The target is the DUF3263 domain-containing protein from Serinicoccus.

Target sequence: MGAASHVQQVEPPAGLSARDQEILDFENRHWTYAGSKEQGIKDLFDLSSTRYYQLLNQLIDNEAALAYKPLLIKRLRRDRSRRQRARSMRRLGMQS

Starting minibinder sequence: SEEDEGVSDEELEELKEELRSIIRELKGYSESSPEGERIADRIIDLVREVARRSHRRALRLFDLLTAEFEGDPDADGLLDAVSIIIEMEYAAQQ

The two are predicted to dock like this:
Amino acid sequence: MGAASHVQQVEPPAGLSARDQEILDFENRHWTYAGSKEQGIKDLFDLSSTRYYQLLNQLIDNEAALAYKPLLIKRLRRDRSRRQRARSMRRLGMQS
Amino acid sequence: SEEDEGVSDEELEELKEELRSIIRELKGYSESSPEGERIADRIIDLVREVARRSHRRALRLFDLLTAEFEGDPDADGLLDAVSIIIEMEYAAQQ
């Protein structure tokens, strides 16, 4: 029987590819560099912007991503909730 | 009040029609297909170009986009991407 540890796993989850880790690392660097994020996404990952944000959105809900970078994931979840609330308010009020 | 020195009312109506055409094209593909992703990126490109010129007009395009995908959770990634782009362009102008 494997001991429960501070990582809370008996086996590692099959949760993060190397690409997933690189995406989270890139997202975490953003605050320290003010350049164009979209060009970096194309240059580093060969991804469309749509695909990058789809992957990131899935990673935000991934338990392995939360374990890997908990402060980043918590921040991204707050930002998503803020955007969703702002979206709903605009639809109701149209610049109210 | 009219604060949109960068995008006229006539240009906004043309941009809305362009956006509707791209959305119609997008709905012809699976959301996860390579063609669907490329078409969705055209939406991002269109909204980014407008957001560089007028934040308010970009939000009007985003409202159209949101209405077209109302109740579709598969579109959340696209809607988040567009919202993030509008926010980044606005912040860059501050």
């Amino acid at each position: 029987m494997g001991a429960a540890s501070h990582v809370q796993q008996v086996e590692p989850p099959a949760g993060l590819s190397a690409r997933d880790q690189e995406i989270l690392d890139f997202e975490n660097r953003h605050w320290t560099y003010a350049g164009s994020k979209e060009q970096g996404i194309k240059d580093l990952f060969d991804l469309s912007s749509t695909r990058y944000y789809q992957l990131l959105n899935q990673l935000i809900d991934n338990e392995a991503a939360l374990a890997y970078k908990p402060l980043l994931i918590k921040r991204l979840r707050r930002d998503r909730s803020r955007r969703q609330r702002a979206r709903s308010m605009r639809r109701l009020g149209m610049q109210s | 009040s009219e604060e949109d020195e960068g995008v006229s009312d006539e240009e906004l109506e043309e941009l809305k029609e362009e956006l509707r055409s791209i959305i119609r094209e997008l709905k012809g593909y699976s959301e996860s297909s390579p063609e669907g992703e490329r078409i969705a990126d055209r939406i991002i490109d269109l909204v980014r170009e407008v957001a560089r010129r007028s934040h308010r007009r970009a939000l009007r395009l985003f409202d159209l986009l949101t209405a077209e995908f109302e109740g579709d959770p598969d579109a959340d990634g696209l809607l988040d991407a567009v919202s993030i782009i509008i926010e980044m362009e606005y912040a860059a102008q501050q």

All structures and binding effects below are computed predictions, and experiments might show something different.

Q: What does Glu87Arg, in the binder's fourth helix, do?

A: Predicted binding is reduced. Glu87 forms a salt bridge with target Arg82 and rests against target Arg83. The arginine cannot be placed reliably, but reversing the charge probably turns attraction into repulsion. The starting design remains the parent, the best design so far, on which each variant is built and against which it is judged.

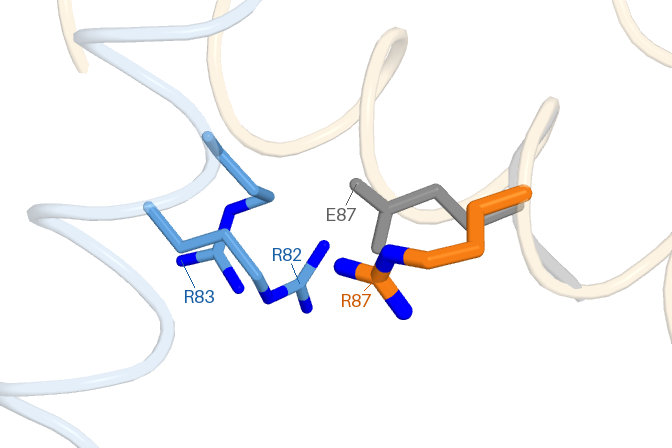
Glu87Arg overlaid on the parent's pose by target Arg82 and Arg83, with the old side chain gray, the new one orange and target residues blue. The close-ups each come from a single predicted structure, whose polar contacts are dashed; the description keeps to bonds found in a majority of the models.

Q: How does Thr66Tyr/Ile84Gln, spanning the third and fourth helices, fare?

A: It ranks lower than the parent. Thr66 lies against target Arg87 and Arg91, and Ile84 against target Tyr53 and Arg83. The new contacts are uncertain. Added bulk at 66, added polarity at 84 or both could be responsible.

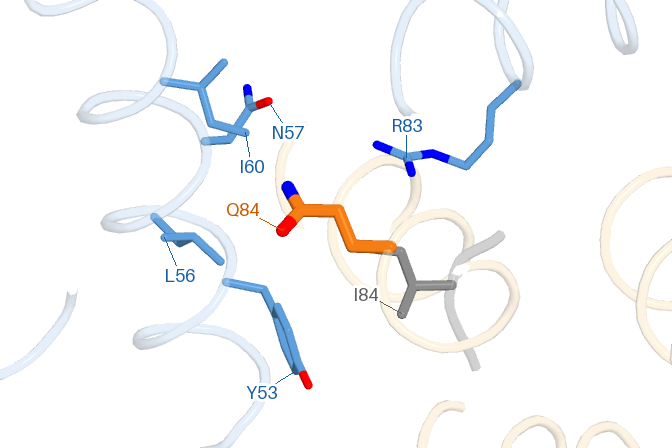
Ile84Gln with target Tyr53, Asn57 and Arg83.

Q: What follows from Asp63Leu in the third helix?

A: Predicted affinity decreases. Asp63 makes a salt bridge with target Arg90 and touches target Met94. Leucine might suit a methionine neighbor, but it cannot pair with arginine's charge. That is the likely cost, although the variant's pose is unresolved.

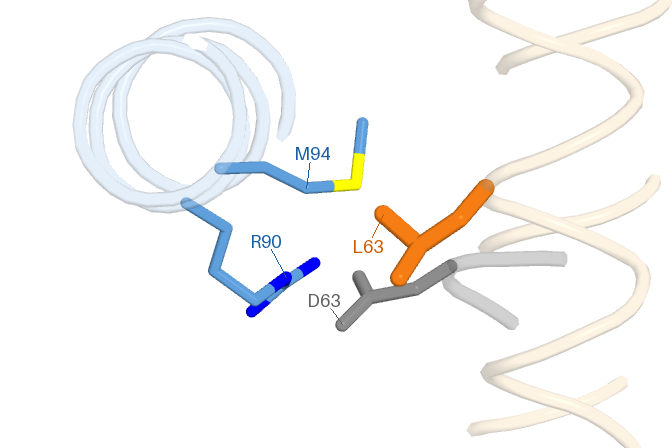
Asp63Leu with target Arg90 and Met94.

Q: What happens with Thr66Gln?

A: The replacement is predicted to be damaging. Glutamine is longer and more flexible than threonine, and its placement is unclear. The space beside target Arg87 and Arg91 may favor a compact side chain, which would also fit the earlier variant carrying tyrosine here.

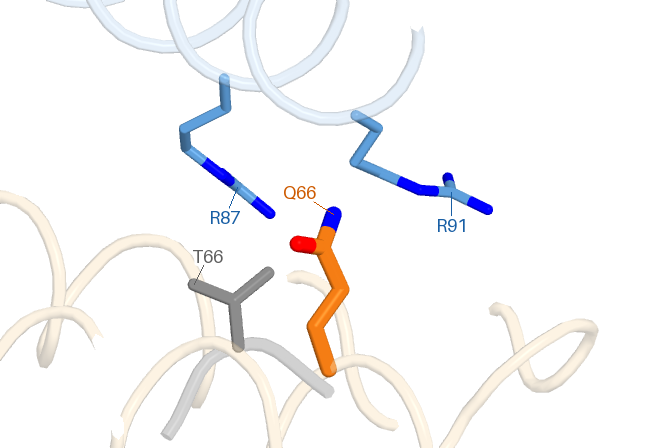
Thr66Gln with target Arg87 and Arg91.

Q: How does Asp63Gln compare with the parent?

A: It ranks lower, with no dependable pose. Glutamine can form hydrogen bonds but lacks the charge for a salt bridge to target Arg90. Taken with the leucine variant, this suggests that polarity alone cannot stand in for aspartate.

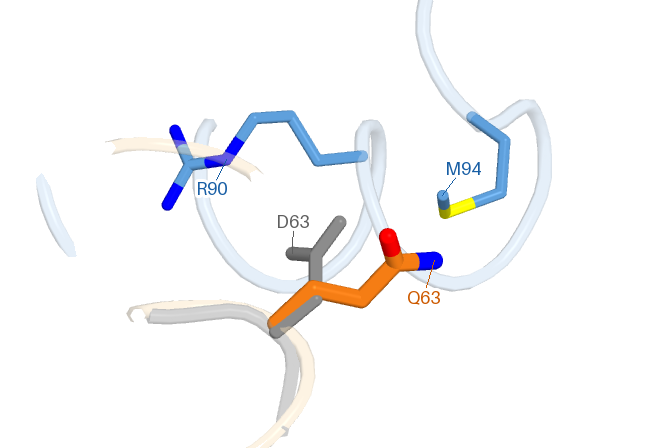
Asp63Gln overlaid on the parent's pose, with target Arg90 and Met94.

Q: What is the effect of Asp41Ser/Asp80Gln, in the second and fourth helices?

A: Predicted binding is reduced. Asp41 sits against target Ser48 and hydrogen bonds to the backbone of target Ser49 and Thr50, as well as to the Thr50 side chain. Asp80 hydrogen bonds to target Asn57 and forms a salt bridge with target Arg87. Both charges are removed and neither new residue is placed with confidence, so their shares of the loss are unknown.

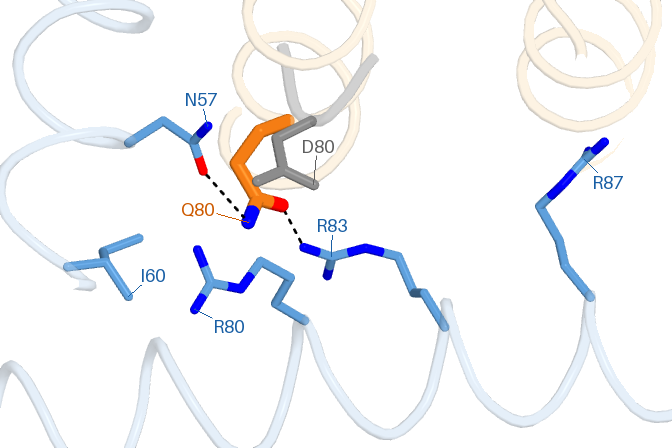
Asp80Gln from the paired variant, with target Asn57, Arg80, Arg83 and Arg87.

Q: And Asp80Gln by itself?

A: This too is predicted to be damaging. The new contacts are uncertain, but a neutral amide cannot reproduce the salt bridge to target Arg87, which plausibly explains the result. Whether Asp41Ser carries a cost of its own remains open.

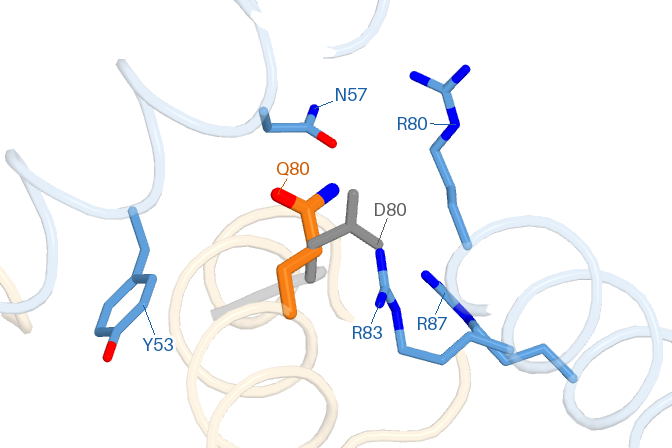
Asp80Gln with target Tyr53, Asn57, Arg80, Arg83 and Arg87.

Q: Where does Asp41Tyr/Arg48Lys, both in the second helix, rank?

A: It ranks lower than the parent, and its geometry is uncertain. Aspartate is well suited to accepting backbone hydrogen bonds at the start of a helix, as at target Ser49 and Thr50, and a bulky tyrosine probably cannot do the same. Lysine keeps the charge that binder Arg48 uses to pair with target Glu38, but has less reach. Either replacement may contribute.

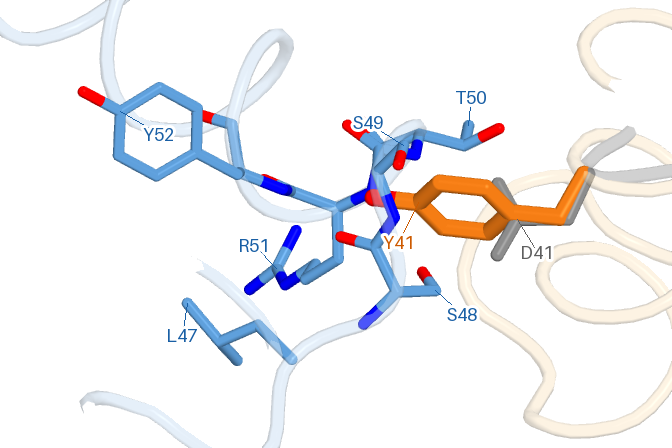
Asp41Tyr overlaid on the parent's pose, with target Ser48, Ser49, Thr50 and Arg51.

Q: What does Ile84Tyr do?

A: Predicted affinity decreases. Isoleucine nestles against target Tyr53 and Arg83, whereas the new ring has no reliable placement. The site seems to prefer a medium-sized aliphatic side chain, a reading consistent with the earlier pair that includes Ile84Gln.

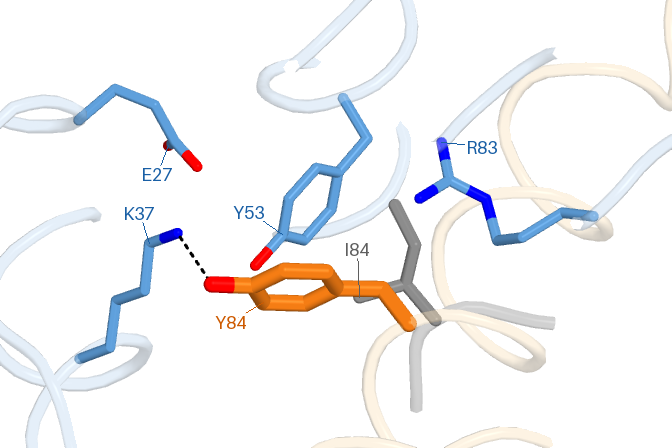
Ile84Tyr with target Glu27, Lys37, Tyr53 and Arg83.

Q: What comes of Glu31Leu, in a binder loop?

A: Predicted binding is greatly improved, and this variant becomes the parent. Glu31 only grazes target Gln54, and Leu31 makes no consistent target contact, so the contacts do not explain the gain. An effect on the loop's own shape is one possibility.

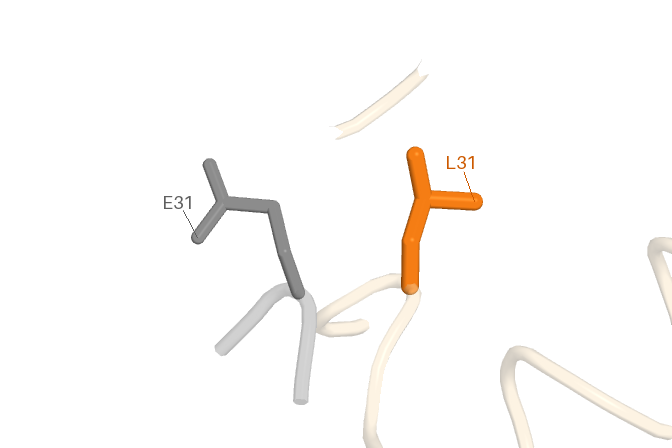
Glu31Leu, with no target residue near enough to be drawn.

Q: How does Ala81Val, in the fourth helix, fare?

A: It ranks far lower than the new parent. Alanine's methyl group lies against target Tyr53. Valine cannot be positioned with confidence, but it branches close to the backbone and may need more room than this spot allows.

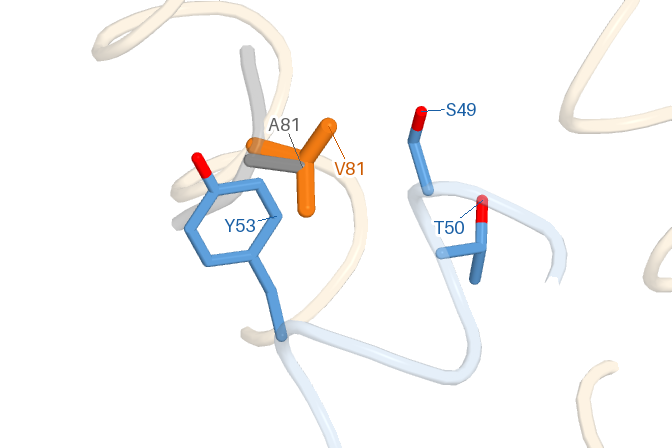
Ala81Val with target Ser49, Thr50 and Tyr53.

Q: What happens with Asp63Tyr/Glu89Ala, in the third and fourth helices?

A: Predicted affinity decreases sharply. In the parent, Asp63 pairs with target Arg90 and Glu89 hydrogen bonds to the backbone of target Ala34. The variant's pose is unresolved, but tyrosine has no charge for the former interaction and alanine no polar side chain for the latter. This agrees with the other replacements at 63, without showing which change matters more.

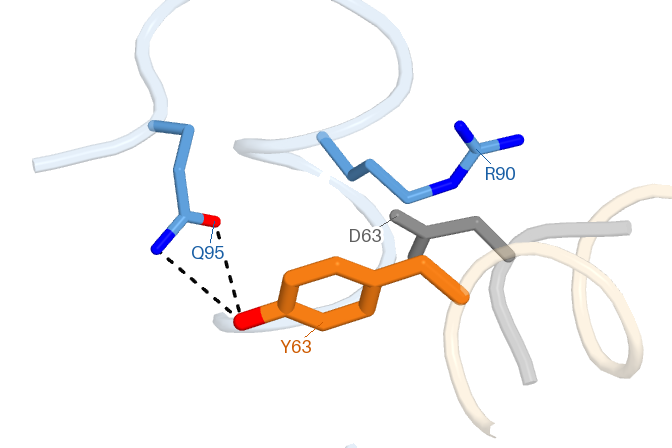
Asp63Tyr with target Arg90 and Gln95.

Q: What is the effect of Ala92Leu, near the end of the fourth helix?

A: It is predicted to be highly damaging. Ala92 rests on target Tyr33, a loop residue, and the leucine's contacts are uncertain. As at binder position 81, a small side chain may be what lets the helix approach a target tyrosine closely.

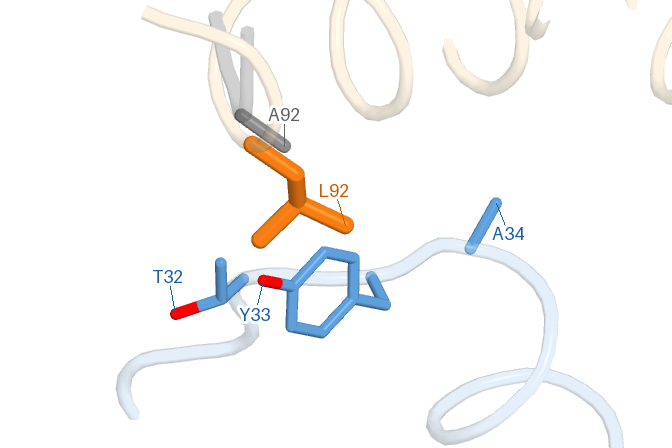
Ala92Leu overlaid on the parent's pose, with target Thr32, Tyr33 and Ala34.

Q: How does Asp45Pro/Leu79Ala, in the second and fourth helices, compare?

A: Predicted binding is greatly reduced. Asp45 sits near the like charge of target Glu38, and Leu79 just brushes target Arg87. Neither new residue keeps a steady contact. Binder Ile84 loses its packing with target Arg83 and binder Glu89 its bond to target Ala34, although binder Glu37 gains contact with target Arg51 and binder Asp41 a bond to the backbone of target Thr50. Proline may distort the helix enough to outweigh any relief of repulsion, but the shortened side chain at 79 could also matter.

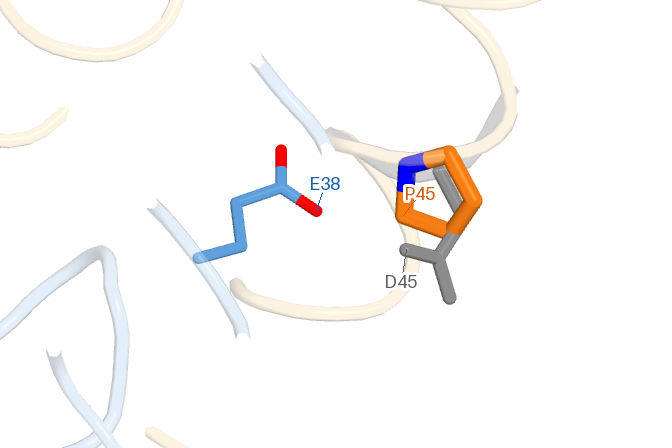
Asp45Pro with target Glu38.

Q: What follows from Phe62Leu/Leu79Val, in the third and fourth helices?

A: The pair is predicted to be advantageous, and both replacements join Glu31Leu in the parent. Leu62 keeps the contact that phenylalanine has with target Arg87, and Val79 now settles against that same arginine. Binder Ser83 also gains a hydrogen bond to it, while binder Asp41 gains bonds to the backbone and side chain of target Thr50. Binder Ile85 and Glu89 lose their respective packing and hydrogen bond with target Ala34. The smaller nonpolar side chains may seat target Arg87 better, though neither can be credited alone.

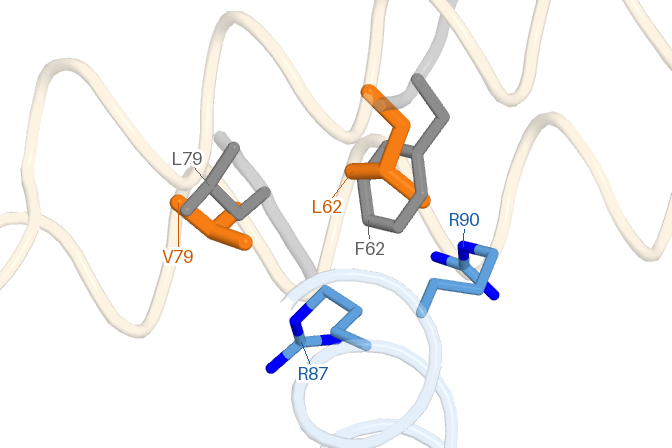
Phe62Leu/Leu79Val with target Arg87 and Arg90.

Q: What does Ala40Gly do in the second helix?

A: Predicted affinity increases, and the replacement is carried forward. Alanine presses on target Thr50, which glycine hardly reaches. New hydrogen bonds link the backbone of binder Glu37 to target Thr50, and binder Asp41 to the backbone of target Ser49. Binder Arg48 also meets target Ala34. Glycine usually destabilizes a helix, but removing the methyl group here may let neighboring polar groups approach the target more closely.

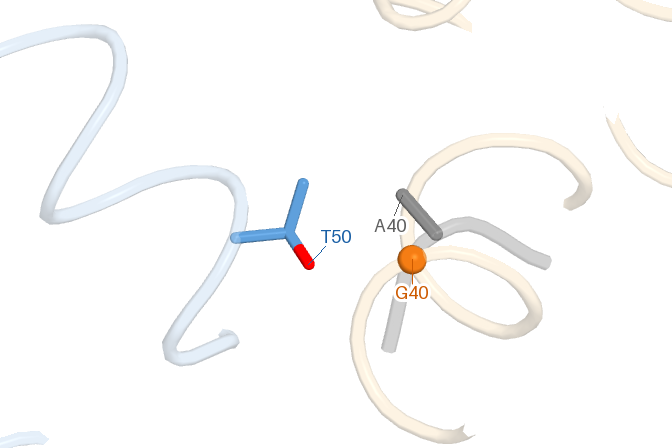
Ala40Gly with target Thr50.

Q: Where does Ala81Leu rank?

A: It ranks far lower than the parent. Leucine keeps the contact with target Tyr53 and reaches target Thr50, and binder Glu87 gains packing with target Arg83. However, binder Glu37 loses its backbone bond to target Thr50, and binder Asp41 its bonds to the backbone of target Ser49 and Thr50. Together with Ala81Val, this suggests that extra bulk wedges the surfaces apart, at a cost that added packing does not repay.

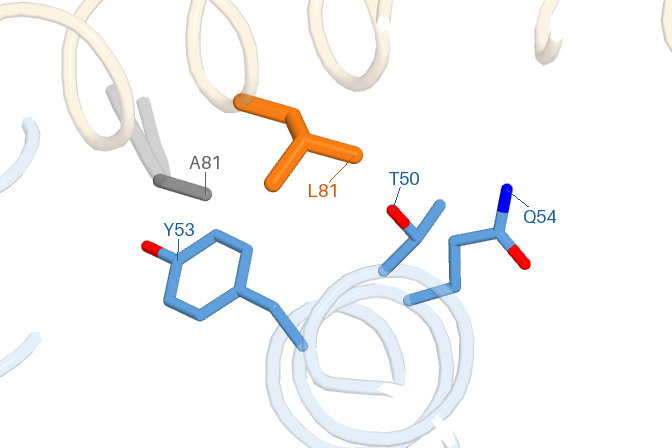
Ala81Leu with target Thr50, Tyr53 and Gln54.

Q: What happens with Glu89Val?

A: Predicted binding is reduced. In the current parent, Glu89 touches target Ala34 and again hydrogen bonds to its backbone, whereas valine makes no lasting contact. Binder Arg48 also loses its packing with target Ala34 and Glu38, and binder Asp41 its bond to the backbone of target Ser49, while binder Glu87 gains packing with target Arg83. Glutamate probably helps steady this edge of the interface, although the Phe62Leu/Leu79Val result suggests that losing its bond can be offset.

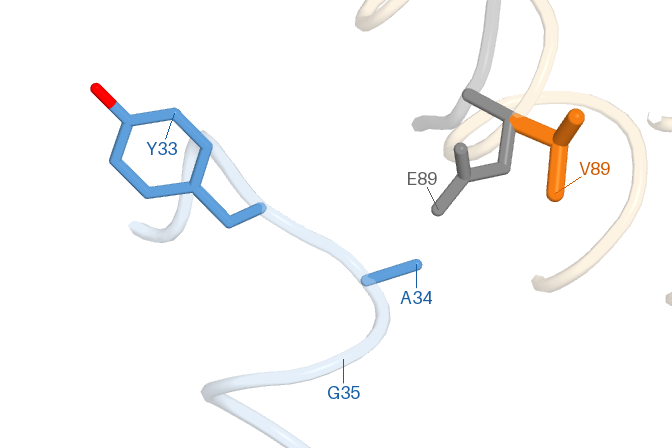
Glu89Val with target Tyr33, Ala34 and Gly35.

The best design overall is Glu31Leu/Ala40Gly/Phe62Leu/Leu79Val, which ranks far higher than the start and has a confidently predicted interface.

Final sequence: SEEDEGVSDEELEELKEELRSIIRELKGYSLSSPEGERIGDRIIDLVREVARRSHRRALRLLDLLTAEFEGDPDADGLVDAVSIIIEMEYAAQQ

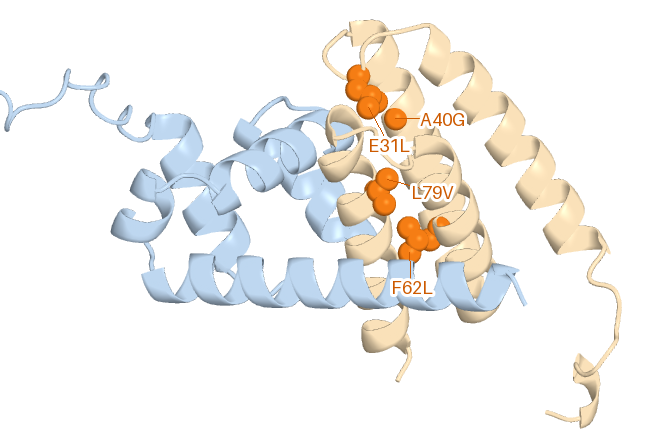
The final complex, with the target pale blue, the binder pale orange and the side chains that differ from the start as orange spheres.

The predictions favor a binder that meets the target's arginine-rich helix with acidic side chains. Binder Asp63 pairs with target Arg90, Asp80 with target Arg83 and Arg87, and Glu87 with target Arg82 and Arg83. Binder Glu70, which is never varied, pairs with target Arg91. Modestly sized residues suit the space around target Arg87, where the binder offers Leu62, Thr66, Val79 and the hydrogen-bonding Ser83.

Elsewhere, the predictions favor a close fit. Binder Asp41 bonds to target Ser49 and Thr50, apparently helped by glycine at binder position 40. Alanine is preferred at binder positions 81 and 92, facing target Tyr53 and Tyr33, along with isoleucine at 84 and glutamate at 89. Leucine is strongly favored over glutamate at binder position 31, for reasons the contacts leave unclear. The changes to avoid are neutralizing or reversing the acids that face arginines, enlarging binder positions 66, 81, 84 or 92 and, less certainly, putting proline into the second helix.